# Exploring a nanobody interface with thioredoxin-like protein slr0233

The target is thioredoxin-like protein slr0233: MAVKKQFANFAEMLAGSPKPVLVDFYATWCGPCQMMAPILEQVGSHLRQQIQVVKIDTDKYPAIATQYQIQSLPTLVLFKQGQPVHRMEGVQQAAQLIQQLQVFV

The starting nanobody, numbered sequentially along its chain: EVQLVESGGGVVQPGGSLRLSCAASGFTISTAEMWWYRQAAGIERELIASIFTDGSTDYADSVKGRFTISRDNSENTMYLQMNSLRAEDTGLYYCVKVDVSLGEPYAVRMVWGQGTLVTVSS

Folding the sequences together gives this model.
């Protein structure tokens, strides 16, 4: 029950967002994820009018992580209108990430 | 083709013991950092024990003193000895192979087994 509602709530948020949603799948123990955090702040600030950034702790929300087959951390997934349109695994440099995301916004 | 197969789960009374096994194939277990995770239904998953390539170990506070992670390199198998089991230990137990990529890109990659069910009930 709770797992199905948790995923339904996440899917509903994604579908209802007026902007593409960049989801950062991470874990608190993950060193590369910590490296990604300031980069995401920079990218999110740069693209604040074009995207929304959301972070998902994969240990707190394992059903969501399983649904999107998250096997590597960090993993960034860009969603448009509730659908995944781009996936990037591992630490991304800010300029590279902006360039890749601009294709979709 | 890395594969991990857990076994040893079952039903046990509170205070009892179980030993879980994780048979590894496609790699040499001593060359990898290996973890045990658990997940109760509808609840967060929890990293409970780690064994590093140098043989050192680490444990979550919830299991420290009751659970022991180990490996037998000749059998290419990791173990979790679980003692003094409690109702809250009920869940699916997964072994995980962990690779930390040192570049292109930096990442933590995990390969999960299928899980083995542990039920602690009177």
């Amino acid at each position: 029950m709770a797992v199905k509602k948790q995923f339904a709530n996440f899917a509903e948020m994604l579908a209802g967002s007026p902007k593409p949603v960049l989801v950062d799948f991470y874990a608190t123990w993950c060193g590369p994820c910590q490296m990604m955090a300031p980069i995401l702040e920079q990218v999110g600030s740069h693209l604040r009018q074009q995207i929304q950034v959301v972070k998902i702790d994969t240990d707190k929300y394992p059903a969501i992580a399983t649904q999107y087959q998250i096997q590597s951390l960090p993993t960034l997934v860009l969603f448009k209108q509730g659908q995944p349109v781009h996936r990037m695994e591992g630490v991304q440099q800010a300029a590279q990430l902006i360039q890749q995301l601009q294709v979709f916004v | 083709e890395v594969q991990l197969v857990e076994s040893g789960g079952g039903v046990v009374q509170p205070g009892g013991s179980l030993r879980l096994s994780c048979a590894a194939s496609g790699f040499t277990i001593s060359t990898a950092e290996m973890w045990w995770y658990r997940q109760a239904a509808g609840i967060e998953r929890e990293l409970i024990a780690s064994i590093f390539t140098d043989g050192s170990t680490d444990y979550a506070d919830s299991v420290k003193g009751r659970f022991t992670i180990s490996r037998d390199n000749s059998e290419n198998t990791m173990y979790l000895q679980m003692n003094s089991l409690r109702a809250e230990d009920t869940g699916l137990y997964y072994c995980v192979k962990v690779d930390v990529s040192l570049g292109e890109p930096y990442a933590v990659r995990m390969v999960w087994g299928q899980g083995t069910l542990v039920t602690v009930s009177s």

Every structure and binding outcome described here is a computational prediction, not a measurement.

## The CDR3 loop

What does Val108→Ile do? The binder's valine rests against target Trp29 and Pro32 and shares a backbone hydrogen bond with target Leu73. The edit is computed to be strongly unfavorable, and no reliable binding arrangement emerges. Isoleucine is just one carbon larger, which suggests very little spare room.

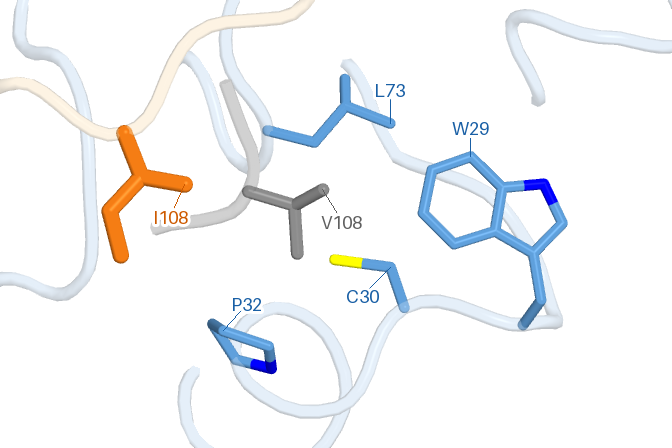
Val108→Ile overlaid on the earlier pose, with the old side chain gray, the new one orange, and target Trp29, Cys30, Pro32 and Leu73 blue. These views use one predicted model apiece and draw its polar contacts as dashes; the text goes by what most predictions agree on, which may be fewer bonds.

How does Met110→Arg fare? The methionine lies against target Trp29 and Leu73, with a backbone hydrogen bond to target Gln71. This design is predicted to bind far more weakly, and its placement is uncertain. A charged group is probably costly to bury against those nonpolar side chains.

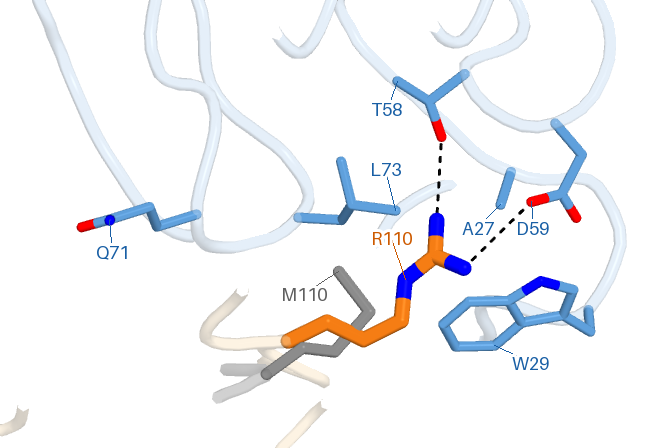
Met110→Arg with target Ala27, Trp29, Thr58, Asp59, Gln71 and Leu73.

What about Ala107→Lys, where the alanine only grazes target Pro32, Ser72, Leu73 and Gly90? The variant is predicted to bind more tightly and becomes the working design. The lysine forms a salt bridge with target Glu89 and packs against Gly90, while binder Leu47 gains contact with target Trp29. The likely benefit is a long, positive side chain reaching a negative charge that alanine cannot.

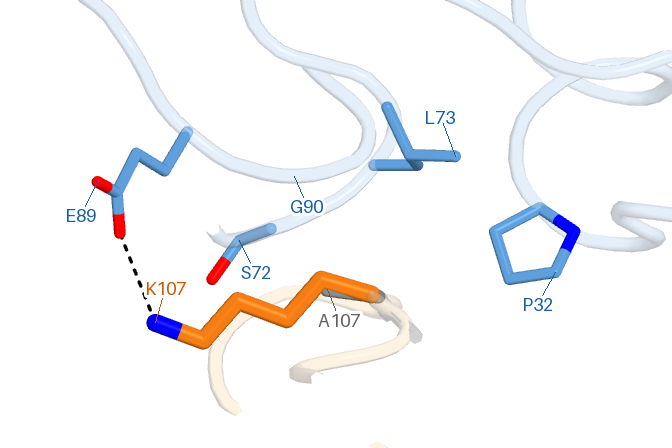
Ala107→Lys with target Pro32, Ser72, Leu73, Glu89 and Gly90.

What follows from Arg109→Lys? The arginine brushes target Gln71 and Ser72. Predicted binding is about the same, so arginine stays. Lysine makes the same faint contacts, suggesting that the interface hardly distinguishes these two positive side chains.

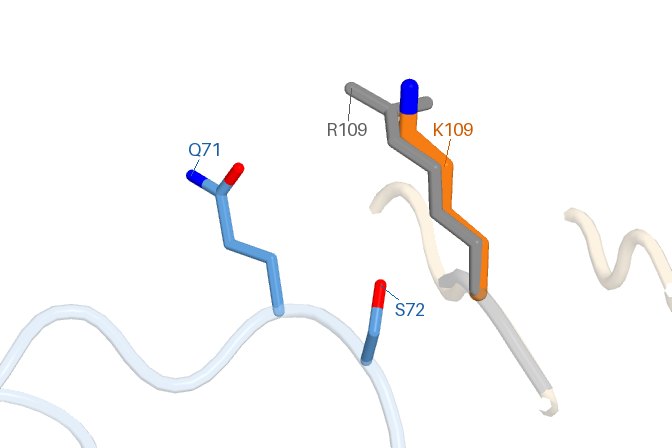
Arg109→Lys with target Gln71 and Ser72.

How does Pro105→Arg compare, given that the proline sits against target Glu89 and Gly90? It is computed to be roughly neutral and is not kept. Arginine still touches Gly90 and hydrogen-bonds to target Gln96, but no longer packs against Glu89. The gain and loss may cancel.

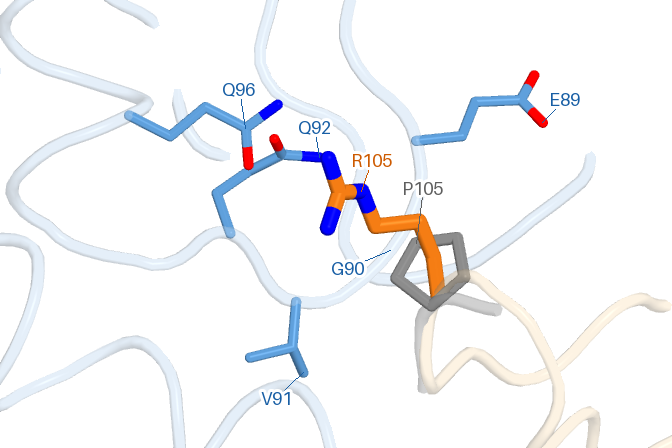
Pro105→Arg with target Glu89, Gly90, Val91, Gln92 and Gln96.

What happens with Leu102→Arg, where the leucine has no lasting contact with the target? The edit is computed to be favorable and joins Lys107 in the working design. Arginine makes no lasting contact either, so contacts do not explain the gain. A charged side chain may simply suit a position that faces water.

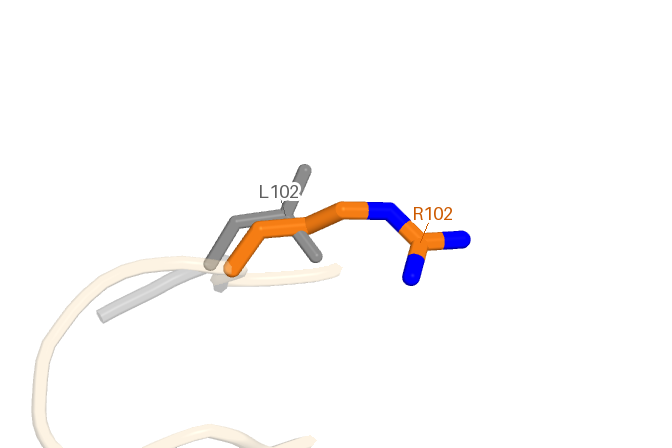
Leu102→Arg, with no target residue close enough to draw.

How does the working design take Val108→Tyr, at the valine touching target Trp29 and Pro32? Predicted binding is much weaker, with no dependable pose. The aromatic ring is probably too bulky to let the binder's backbone pair with target Leu73.

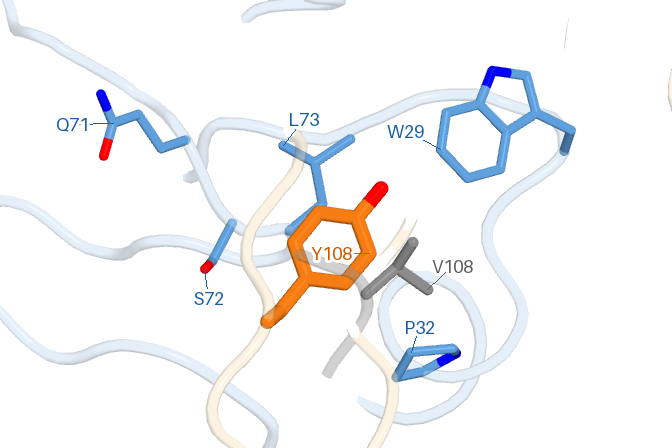
Val108→Tyr overlaid on the earlier pose, with target Trp29, Pro32, Gln71, Ser72 and Leu73.

And Val108→Lys, replacing the same valine against target Trp29 and Pro32? This is computed to be highly unfavorable, and the complex is poorly defined. Lysine is flexible, but it likely brings both excess length and an unpaired charge into a snug, nonpolar site.

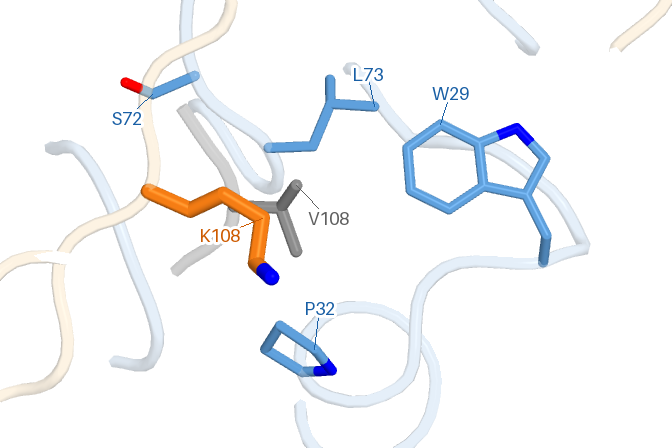
Val108→Lys overlaid on the earlier pose, with target Trp29, Pro32, Ser72 and Leu73.

## Around target Trp29 and Glu89

What does Trp35→Tyr do in CDR1, where the binder's tryptophan leans on target Trp29? The design is predicted to bind far more weakly. Tyrosine still touches Trp29, while binder Arg45 loses its hydrogen bond to the backbone of target Thr58. The polar hydroxyl may sit poorly here, though the contacts do not establish a cause.

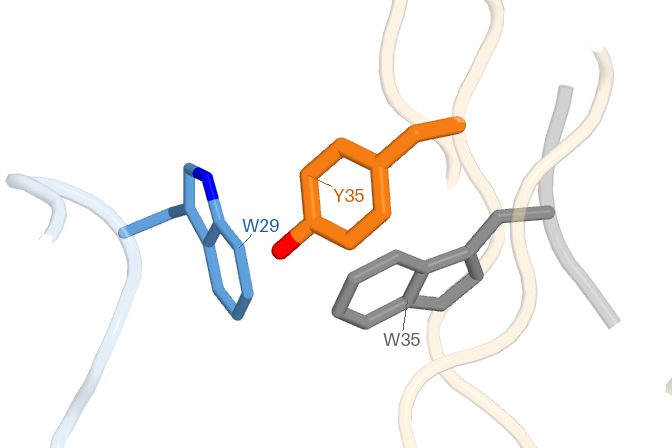
Trp35→Tyr with target Trp29.

What if Trp35→Phe replaces that same partner of target Trp29? Predicted binding is essentially unchanged, and tryptophan stays. Phenylalanine keeps the contact, binder Val98 also reaches Trp29, and binder Glu44 moves from target Lys60 to Val3 and Pro62. Hydrogen bonds from binder Tyr37 to target Trp29 and from binder Arg45 to target Thr58 disappear. Losing the latter is therefore unlikely to explain tyrosine's result alone, which points further toward its hydroxyl.

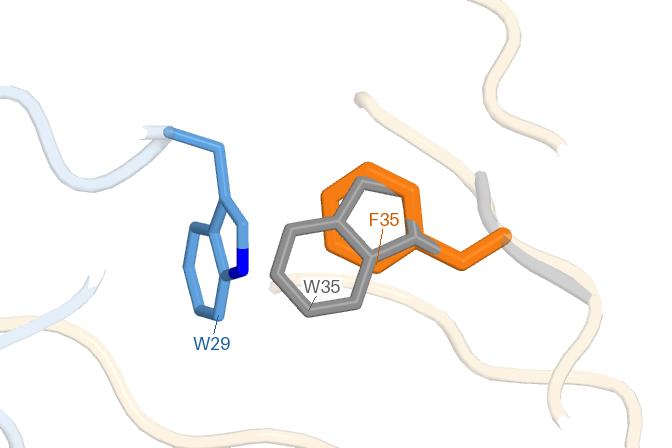
Trp35→Phe with target Trp29, the old binder overlaid on the new pose.

What comes of Lys107→Pro? The lysine pairs with target Glu89 and lies against Gly90. The edit is computed to be very unfavorable, leaving no trustworthy pose. Proline cannot form the salt bridge, and its ring may distort a stretch where both neighboring binder residues hydrogen-bond to the target's backbone.

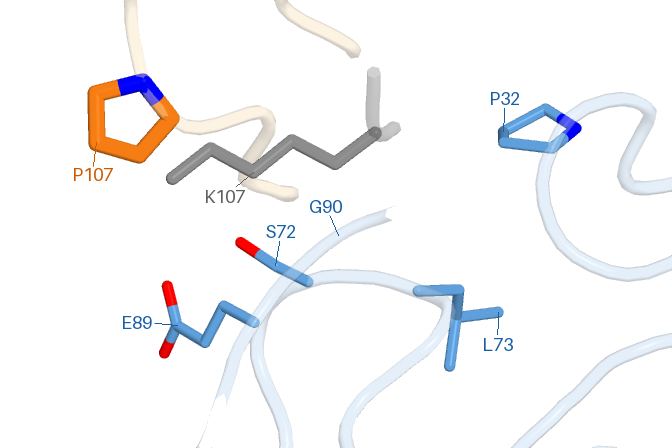
Lys107→Pro overlaid on the earlier pose, with target Pro32, Ser72, Leu73, Glu89 and Gly90.

How does Trp35→Ile do, putting a branched side chain where tryptophan meets target Trp29? It is predicted to bind more weakly. Isoleucine still touches Trp29, but binder Arg45 loses its hydrogen bonds to the backbone of target Thr58 and Asp59. Binder Glu44 trades target Lys60 for Val3 and Pro62, and binder Leu47 reaches target Asp59. A flat ring probably supports this region better than a smaller, branched group.

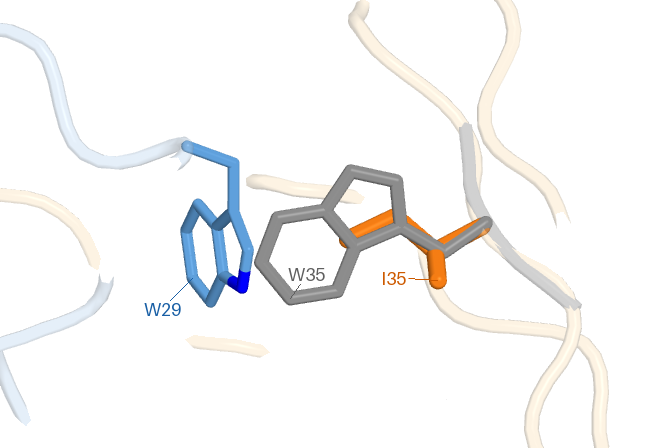
Trp35→Ile with target Trp29, the old binder overlaid on the new pose.

What does Met110→Arg do now that the binder carries Lys107 and Arg102? The methionine still nestles against target Trp29 and Leu73. Once again the edit is computed to be strongly unfavorable, with no reliable pose. The gains elsewhere apparently cannot offset a charge at this nonpolar patch.

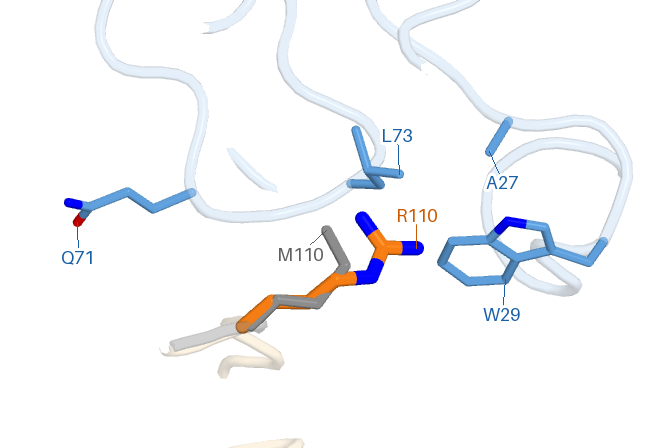
Met110→Arg overlaid on the earlier pose, with target Ala27, Trp29, Gln71 and Leu73.

What about Val108→Leu, a nonpolar replacement for the valine beside target Trp29 and Pro32? Much weaker binding is predicted. The binder shifts, the leucine finds no consistent contact, and binder Arg45 loses its hydrogen bond to target Thr58. Together with isoleucine, this suggests that the site selects for size and shape as well as hydrophobicity.

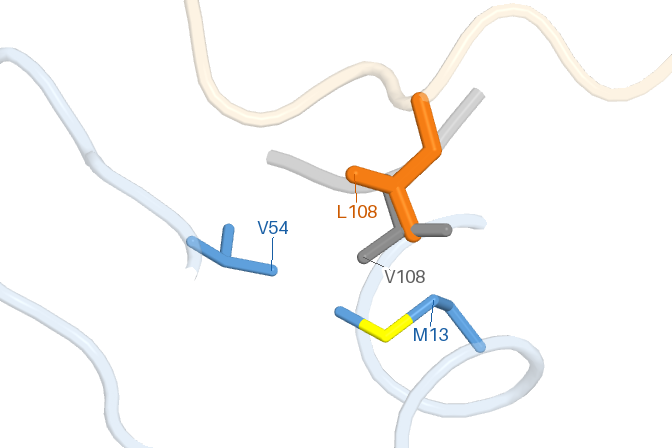
Val108→Leu with target Met13 and Val54, the old binder overlaid on the new pose.

Where does Lys107→Tyr lead, replacing the lysine that contacts target Glu89 and Gly90? It is computed to be unfavorable. Like the original alanine, tyrosine only skims target Pro32, Ser72, Leu73 and Gly90. Bulk seems to be no substitute for the salt bridge.

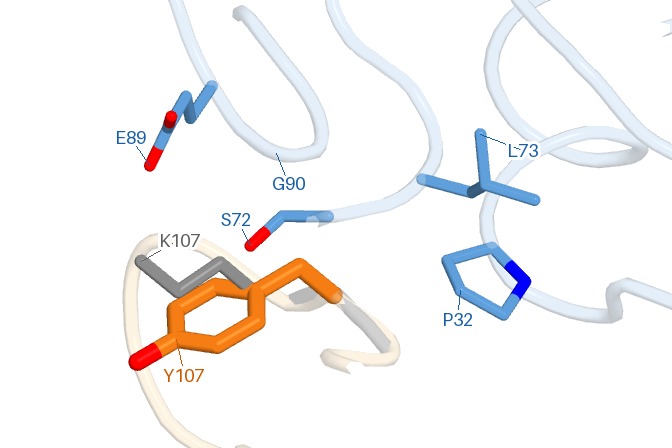
Lys107→Tyr with target Pro32, Ser72, Leu73, Glu89 and Gly90.

What is the effect of Trp35→Asn, at the binder ring that meets target Trp29? The design is predicted to bind much more weakly and cannot be placed with confidence. Small, polar asparagine probably offers too little nonpolar surface to the target's tryptophan.

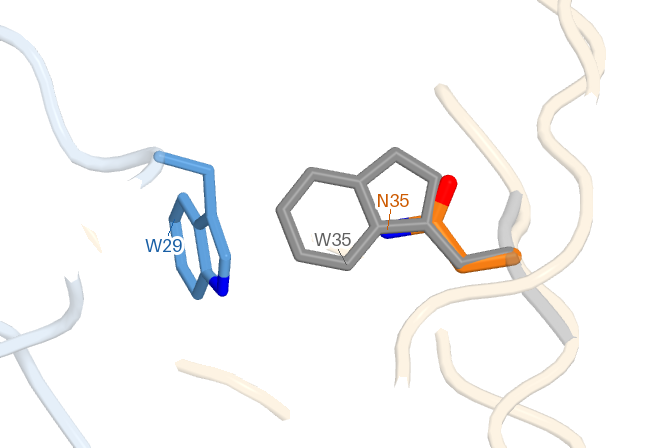
Trp35→Asn overlaid on the earlier pose, with target Trp29.

## The patch at target Pro32, Met35 and Val91

How does Tyr106→Ile turn out? The binder's tyrosine covers target Pro32, Met35 and Val91, and its backbone hydrogen-bonds to that of Val91. The edit is computed to make little difference, so tyrosine remains. Isoleucine loses the Met35 contact but keeps the rest, suggesting that this contact is dispensable.

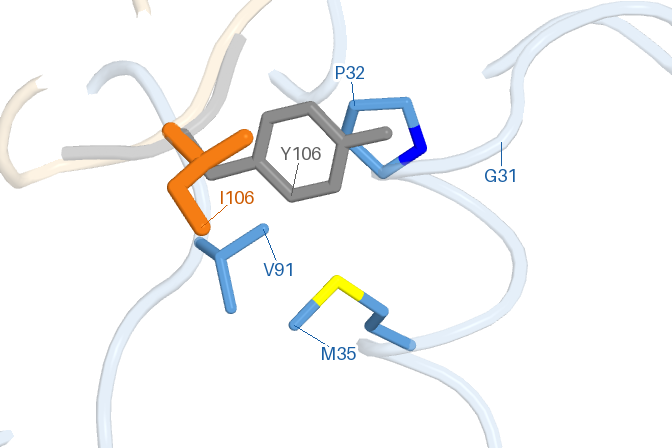
Tyr106→Ile with target Gly31, Pro32, Met35 and Val91.

And Tyr106→Phe, which removes the hydroxyl from the ring lying on target Pro32, Met35 and Val91? Predicted binding is far weaker. The binder changes position, and phenylalanine has no stable target contact. The contacts do not explain why: isoleucine also lacks a hydroxyl, so that group cannot be a simple requirement.

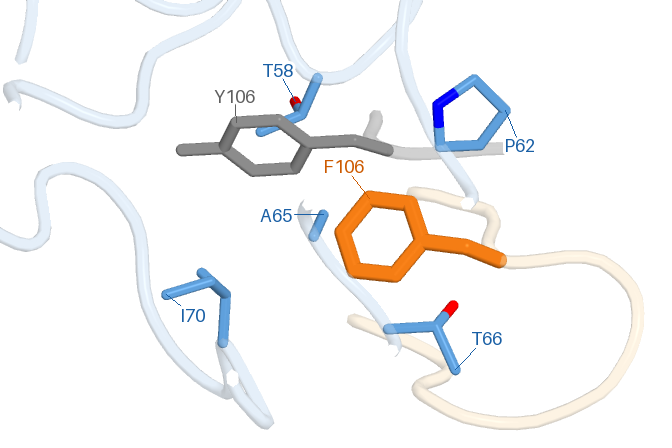
Tyr106→Phe with target Thr58, Pro62, Ala65, Thr66 and Ile70, the old binder overlaid on the new pose.

## The whole interface

The best design of the series carries Leu102→Arg and Ala107→Lys. It has a confidently modelled interface and is predicted to bind far more tightly than the starting nanobody.

Its sequence is: EVQLVESGGGVVQPGGSLRLSCAASGFTISTAEMWWYRQAAGIERELIASIFTDGSTDYADSVKGRFTISRDNSENTMYLQMNSLRAEDTGLYYCVKVDVSRGEPYKVRMVWGQGTLVTVSS

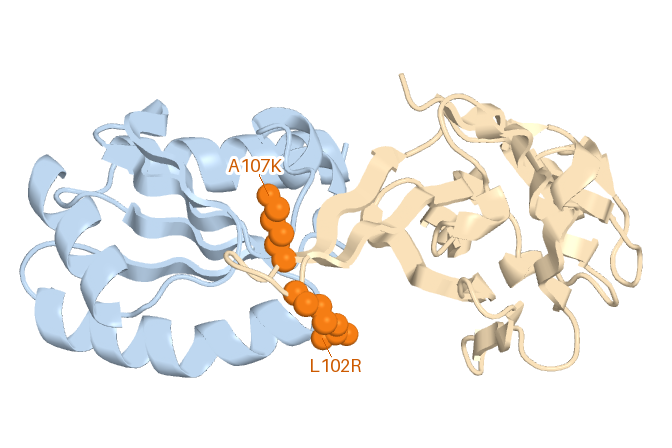
The final complex, with the target pale blue, the binder pale orange, and the side chains from Leu102→Arg and Ala107→Lys as orange spheres.

The predictions favor a binder that surrounds target Trp29 with well-fitted nonpolar side chains: valine at 108, methionine at 110, and tryptophan or phenylalanine at 35. Binder positions 106, 108 and 110 also make backbone hydrogen bonds to target Val91, Leu73 and Gln71, respectively. In the framework, binder Tyr37 hydrogen-bonds to target Trp29 and Asp59, and binder Arg45 forms a salt bridge with Asp59, although no edit tests either residue.

Positive charge is favored at binder position 107, within reach of target Glu89, and arginine is favored at 102 for less clear reasons. The binder tolerates arginine at 105, lysine at 109, and isoleucine in place of tyrosine at 106. The predictions argue against larger side chains at 108, arginine at 110, proline or tyrosine at 107, phenylalanine at 106, and tyrosine, asparagine or, less severely, isoleucine at 35.